Refining a nanobody against a RelE/ParE family toxin

The starting design is a nanobody that sits against a mostly helical face of its target, a type II toxin-antitoxin system RelE/ParE family toxin from Brevundimonas sp. Every structure here, and every gain, loss or tie, is a computed estimate rather than a measurement.

Target sequence: MTFSVIVQSPARRDLIRLGDFLVNDNPRAALAAVDAIEAALRSLVTFPERGAEHGYGRRLVIPFGQSGYLADYRIVGVEVHIERVLHMREDR

Starting nanobody: DVQLVESGGGLVQPGGSLRLSCAASESIAFNLHGAWYRQGPGEQRELVAVISSGQKTHYADSVKGRFTISRDNAKNMVYLLMSNLRPEDTAVYYCNRSPLFPWGQGTQVTVSS

Modelled complex:
Amino acid sequence: MTFSVIVQSPARRDLIRLGDFLVNDNPRAALAAVDAIEAALRSLVTFPERGAEHGYGRRLVIPFGQSGYLADYRIVGVEVHIERVLHMREDR
Amino acid sequence: DVQLVESGGGLVQPGGSLRLSCAASESIAFNLHGAWYRQGPGEQRELVAVISSGQKTHYADSVKGRFTISRDNAKNMVYLLMSNLRPEDTAVYYCNRSPLFPWGQGTQVTVSS
């Protein structure tokens, strides 16, 4: 069974913000981090329950280096709605 | 999978200009970073320029002020405008979004008198 992954507006803004910040700090790491995030989100096409239950939805942990990212999403029918993408330090 | 195809290389004299193009084979749901790398004879591949989805850019010191990376999201294209080219810019240029992504064939740029 396959799902459609749909990036909601808040998550799209998150991805832009994360990408812009990372390019300024370490452009090589920024490129690798974006690839890791995209790969993790694409895995939800075939494995939508990969993320643990979190609130009214699910949270996918995306390891990267000594830290990582978090994707908050919900499963709606055969669609996966990505609602937020955060660096782990942002989720306090 | 997304395939990236580089074009626009060629033979040019020192001081000349070229515009490289990078086409993606499919539309991608995320606004990807674009990047240009180059590899000269007997050298390791080096990062030349990066453009973020938010239009932020970064350049290698050796090309700052001479090269401009840009993107056209409507056409799914990334470009590298190279000005005031020098013999040391001679290399195969590759478009990629990260070093973890498969490399294409690249496009040869040769700067010679």

Residues are numbered sequentially along each chain, not by an antibody scheme. In the nanobody's CDR1, F30 rests on target V7, E38 and L41, while H33 lies among target G19, V23, L31 and V34. In CDR2, S52, G54 and K56 gather around target D20, and H58 meets target P27. Framework L47 and CDR3's S98 help cover target L31. Each trial makes replacements in the baseline, the best design so far, which is initially this one.

After S52Q/R97Y, does the nanobody bind more or less avidly? S52 hydrogen-bonds to target D20, and R97 in CDR3 only grazes target L31 and E38. Much less avidly, the prediction says, and no reliable pose emerges. Glutamine may be too long to reproduce serine's bond, though the tyrosine could also be responsible.

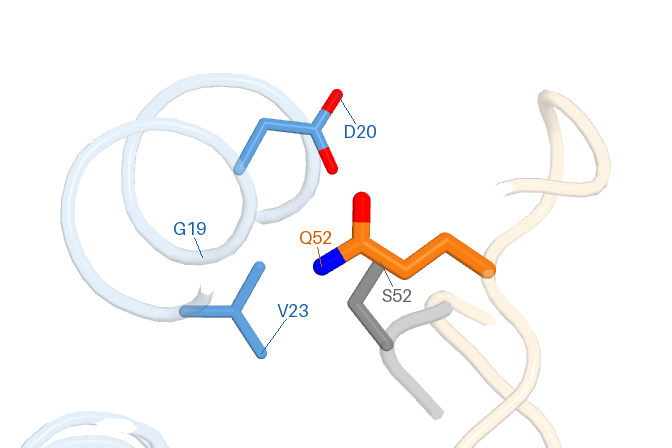
S52Q near target G19, D20 and V23, with the old side chain gray, the new one orange and target residues blue. In every panel, a dashed line is a polar contact in that particular model; a bond that most other predictions lack is treated as absent in the text.

Does F30L/S52G strengthen or weaken the complex? F30 packs against target V7, E38 and L41, and S52 bonds to target D20. It is predicted to weaken it, leaving the pose uncertain. Leucine offers less surface than phenylalanine and glycine has no hydroxyl, so either could cost a contact.

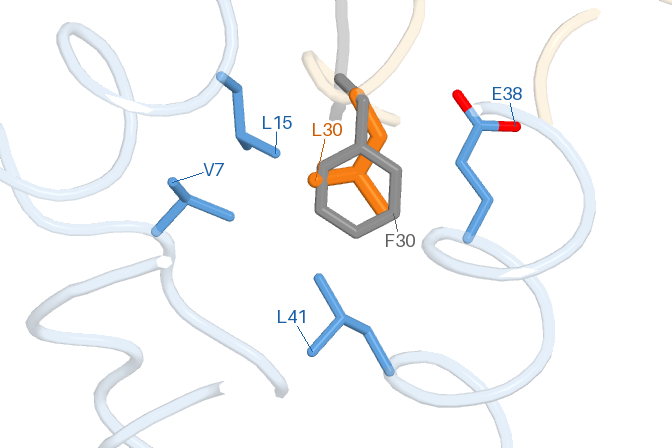
F30L with target V7, L15, E38 and L41.

With H58 resting on target P27 and R97 at the fringe of the interface, how does H58N/R97Y look for binding? Very poor: predicted binding falls sharply, with no dependable pose. Both trials containing R97Y fare badly, which casts suspicion on it, but it never appears alone.

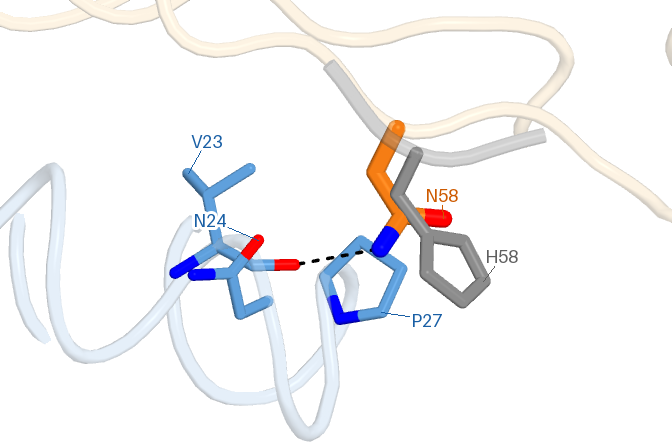
H58N beside target V23, N24 and P27.

G54 bonds to target D20 through its backbone, and K56 leans on the same aspartate. After G54V/K56Y, is binding more or less avid? Far less avid in the model, which cannot place the nanobody with confidence. Losing a positive charge beside the aspartate may hurt, as may putting a beta-branched residue in the loop.

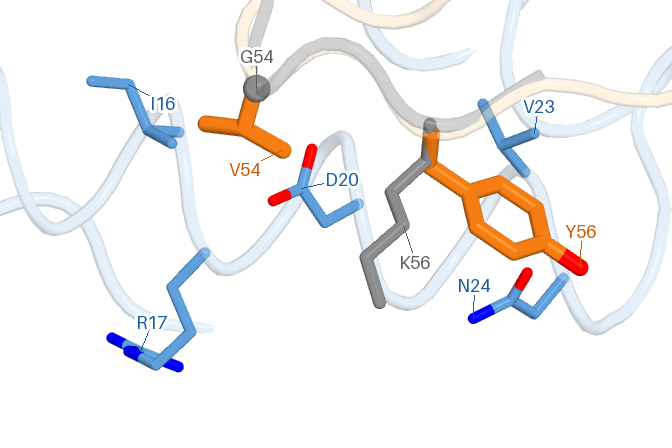
G54V/K56Y, laid onto the baseline pose, with target I16, R17, D20, V23 and N24.

Does S52H/K56R/R97K strengthen or weaken the complex? S52 and K56 both touch target D20, while R97 makes only glancing contact. It weakens it greatly, by prediction, and the pose is unresolved. The lysine and arginine swaps preserve charge, so a bulky ring at position 52 is a plausible cause, though not an isolated one.

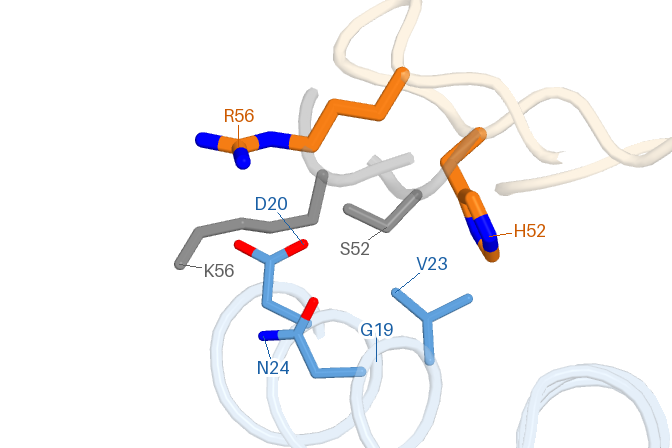
S52H and K56R near target G19, D20, V23 and N24.

How does I28V/L100P look, given that I28 in CDR1 has no consistent contact and L100 in CDR3 just brushes target D35? Unremarkable, with computed binding about the same, so the baseline stays. Both new residues skim target R42. S98 picks up target E38, while H33 loses its hold on target G19. These small exchanges may simply cancel.

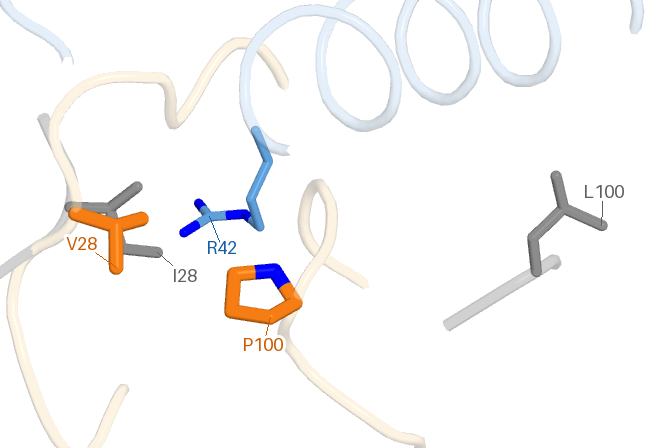
I28V/L100P near target R42, with the old binder laid onto the new pose.

After A29S/F30S, does the nanobody bind more or less avidly? A29 lightly touches target R12, and F30 covers target V7, E38 and L41. Much less avidly, according to the model, and without a trustworthy pose. Two small polar residues probably cannot supply the nonpolar packing this version of CDR1 uses.

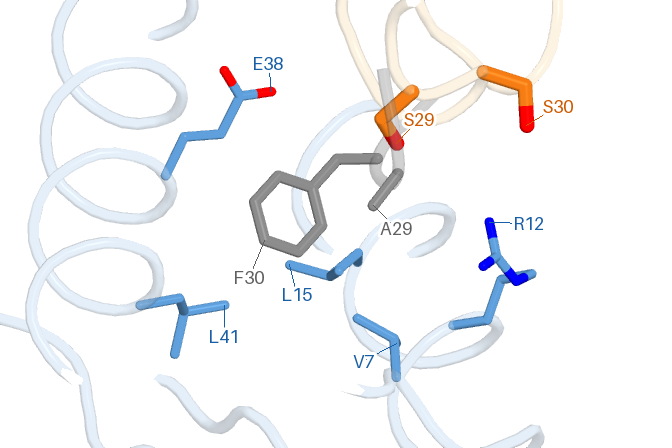
A29S/F30S, laid onto the baseline pose, with target V7, R12, L15, E38 and L41.

Does I28V/H58K strengthen or weaken the complex? I28 sits clear of the target, and H58 lies against target P27. The predicted complex is weaker and its pose unsettled. Since I28V was part of a neutral pair, suspicion leans toward lysine, which lacks a flat surface to lay against the proline.

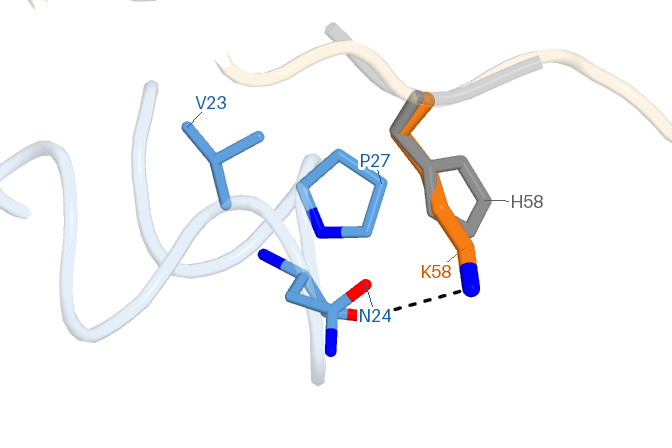
H58K beside target V23, N24 and P27.

H33 hydrogen-bonds to the backbone of target G19 and packs among target G19, V23, L31 and V34, while H58 touches target P27. How does H33I/H58R look for binding? Promising: predicted binding improves, and this becomes the baseline. I33 nestles among target V23, A30, L31 and V34. R58 packs on target V23 and P27 and bonds to the backbone of target V23 and N24. The nanobody's V50, S52 and K56 also reach target V23, while F30 loses its contacts. Isoleucine likely suits the greasy patch, and arginine's flat, branched tip can offer backbone carbonyls more hydrogen bonds than lysine's. The credit cannot be divided between them.

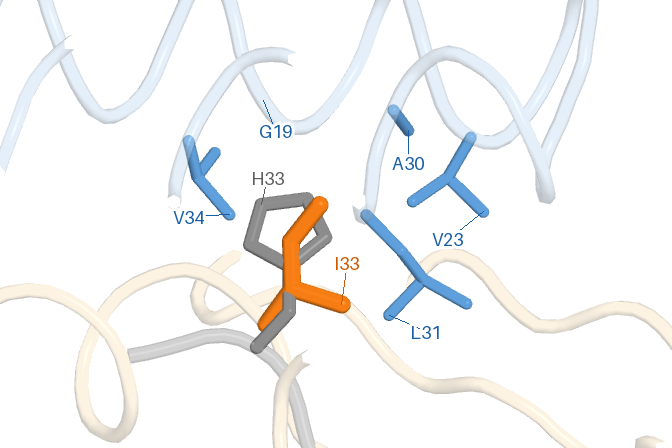
H33I among target G19, V23, A30, L31 and V34.

After I33A/K56E, is binding more or less avid? I33 fills that greasy patch, and K56 touches target D20, V23 and N24. The computed binding is far less avid, with no convincing pose. Alanine probably leaves a gap, and glutamate brings a negative charge close to the target's aspartate. Both are dropped.

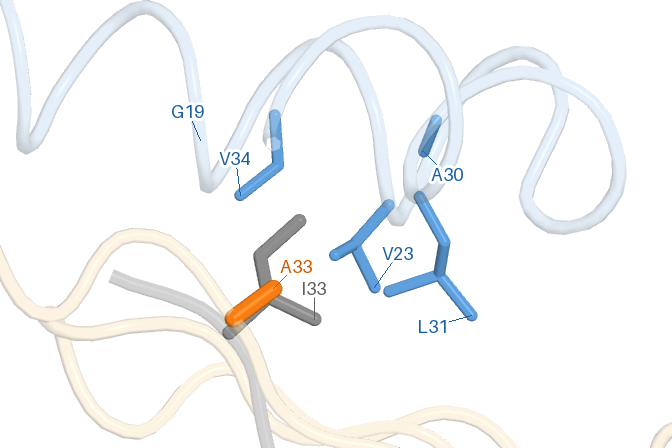
I33A with target G19, V23, A30, L31 and V34.

Does L32I/G54L strengthen or weaken the complex? L32 now lies on target L15 and V34, and G54 makes its backbone bond to target D20. It strengthens it in the prediction, and both replacements join the baseline. I32 keeps the same partners, while L54 packs on target I16 and D20. K56 leaves target V23 and forms a salt bridge with target D20, and V50 reaches target P27. Covering the target's isoleucine may be what helps, and position 54 evidently need not be glycine.

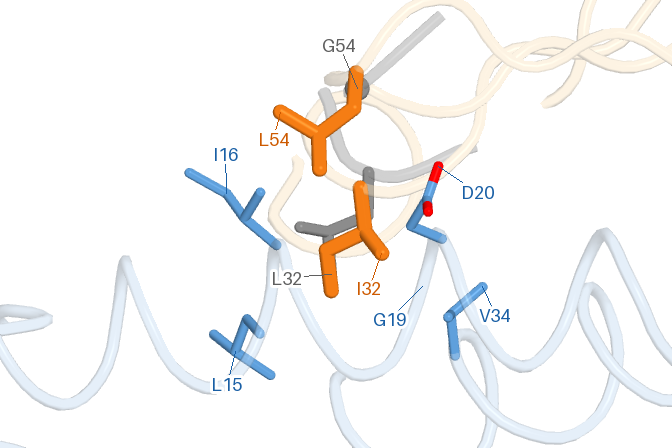
L32I/G54L with target L15, I16, G19, D20 and V34.

How does I28F/I32T/I33F look for binding? In this baseline I28 packs on target V7 and E38 and bonds to the latter through its backbone, I32 covers target L15 and V34, and I33 occupies the central patch. Very poor; modelled binding drops steeply and the pose shifts. F28 has no lasting contact, T32 loses target L15, and A29 leaves target V34 and E38. F33 keeps isoleucine's partners, and CDR3 gains contacts, including a salt bridge from R97 to target E38. Those gains apparently cannot offset a loosened CDR1.

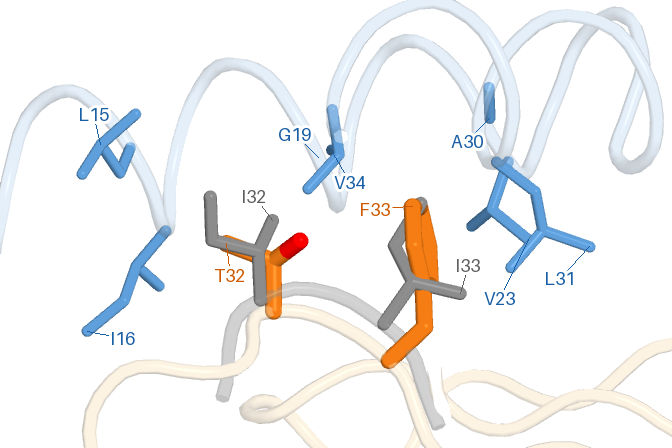
I32T and I33F with target L15, I16, G19, V23, A30, L31 and V34.

After F30N/S53H/T57S, does the nanobody bind more or less avidly? F30 and CDR2's T57 have no steady contact by now, and S53 only grazes target I16. More avidly, the model suggests, so all three are carried forward. H53 packs on target I16, as does I32, and the nanobody's N31 gains a hydrogen bond to target R12. N30 and S57 stay off the target. Fuller coverage of the isoleucine is a likely contributor, though the other two replacements may help indirectly by shaping their loops.

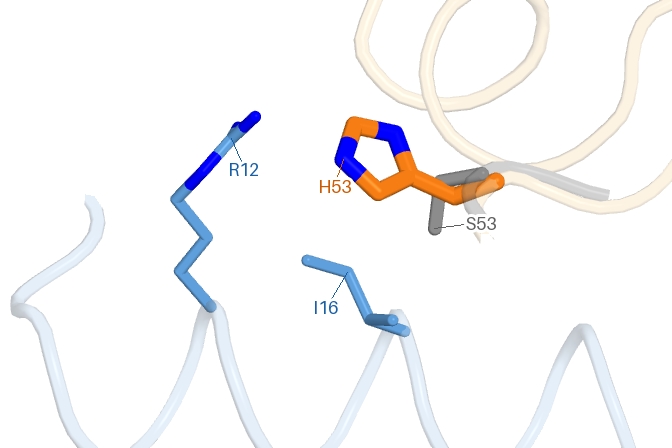
S53H near target R12 and I16.

Does N31K/I33A strengthen or weaken the complex? N31 holds that bond to target R12, and I33 sits amid target G19, V23, A30, L31 and V34. It is expected to weaken it severely. K31 finds no stable partner, and A33 merely brushes target V23. I32 loses target I16 and R58 loses its bond to target V23, although framework Y37 and L47 gain some packing. Lysine is probably unwelcome near an arginine, and alanine again seems too small.

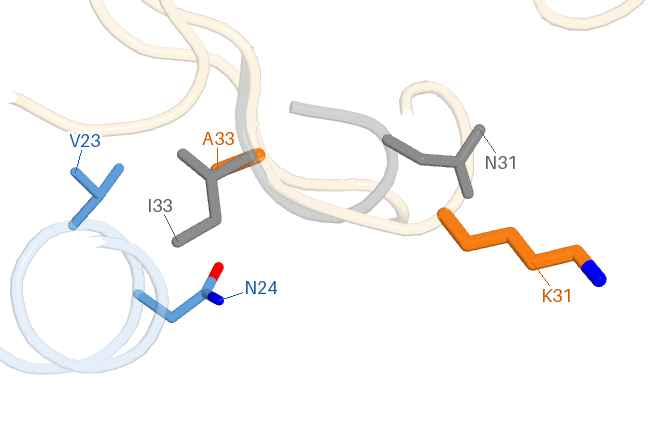
N31K/I33A near target V23 and N24, with the old binder laid onto the new pose.

The nanobody's A35 rests on target L31, and S52 bonds to target D20 while packing on it and target V23. How does A35R/S52W look? Very poor, with a large predicted loss. The new R35 makes a salt bridge with target D35, and W52 spreads over target G19, V23, A30 and L31. But position 52 no longer bonds to target D20, N31 loses target R12, and A29 loses target V34 and D35. The bulky newcomers probably make their contacts by displacing a better arrangement.

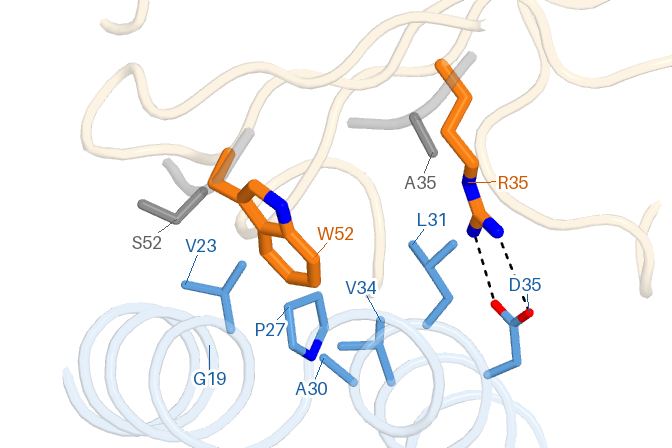
A35R/S52W with target G19, V23, P27, A30, L31, V34 and D35.

After I28L/I32V/R58L, is binding more or less avid? I28 packs on and bonds to target E38, I32 spans target L15, I16 and V34, and R58 bonds to the backbone of target V23 and N24. Less avid, by prediction, so the baseline stands. L28 keeps target E38 and adds target L15, but the shorter V32 misses target I16. L58 still packs on target V23 and P27, without the hydrogen bonds. That suggests packing alone is not enough at position 58, although the smaller valine may share the cost.

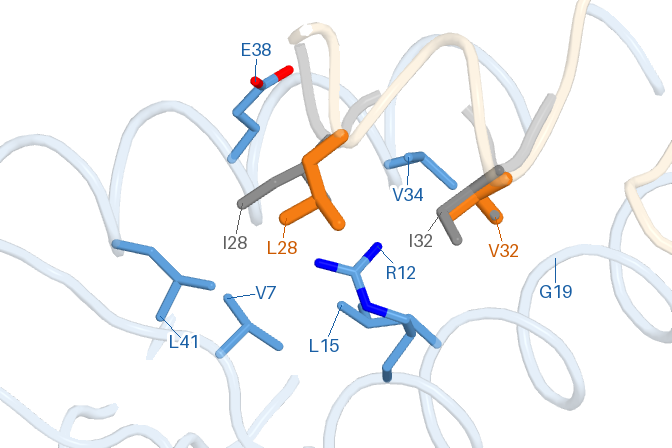
I28L and I32V with target V7, R12, L15, G19, V34, E38 and L41.

The best design overall combines F30N/L32I/H33I/S53H/G54L/T57S/H58R. It is predicted to bind far better than the start, with a confidently modelled interface.

Final nanobody: DVQLVESGGGLVQPGGSLRLSCAASESIANNIIGAWYRQGPGEQRELVAVISHLQKSRYADSVKGRFTISRDNAKNMVYLLMSNLRPEDTAVYYCNRSPLFPWGQGTQVTVSS

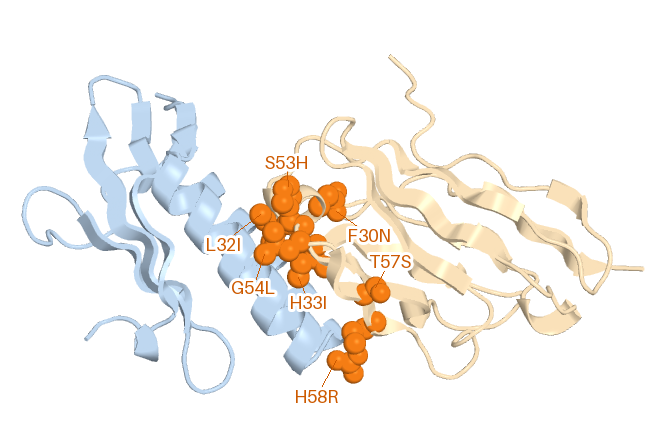
The final complex, with the target pale blue, the binder pale orange and side chains that differ from the start as orange spheres.

What does this target want from a binder? Replacements always came in groups, so single-position preferences are inferences, but the predictions favor a snug nonpolar center. Isoleucine at nanobody position 33 covers the patch around target V23, L31 and V34, with A35, L47 and V50 closing over target L31. Isoleucine at 32, histidine at 53 and leucine at 54 together cover target I16.

Around that center, the predictions favor well-placed polar groups: a small serine at 52 and a positive lysine at 56 for target D20, arginine at 58 for the backbone of target V23 and N24, and asparagine at 31 for target R12. The backbones of I28 and A29 hold target E38, and R97 pairs with target D35. They disfavor shrinking positions 32 or 33, replacing the serine at 52, crowding position 35, putting tyrosine at 97, or placing like charges beside target D20 and R12. A new salt bridge or a larger side chain is unlikely to pay if it unseats the contacts already there.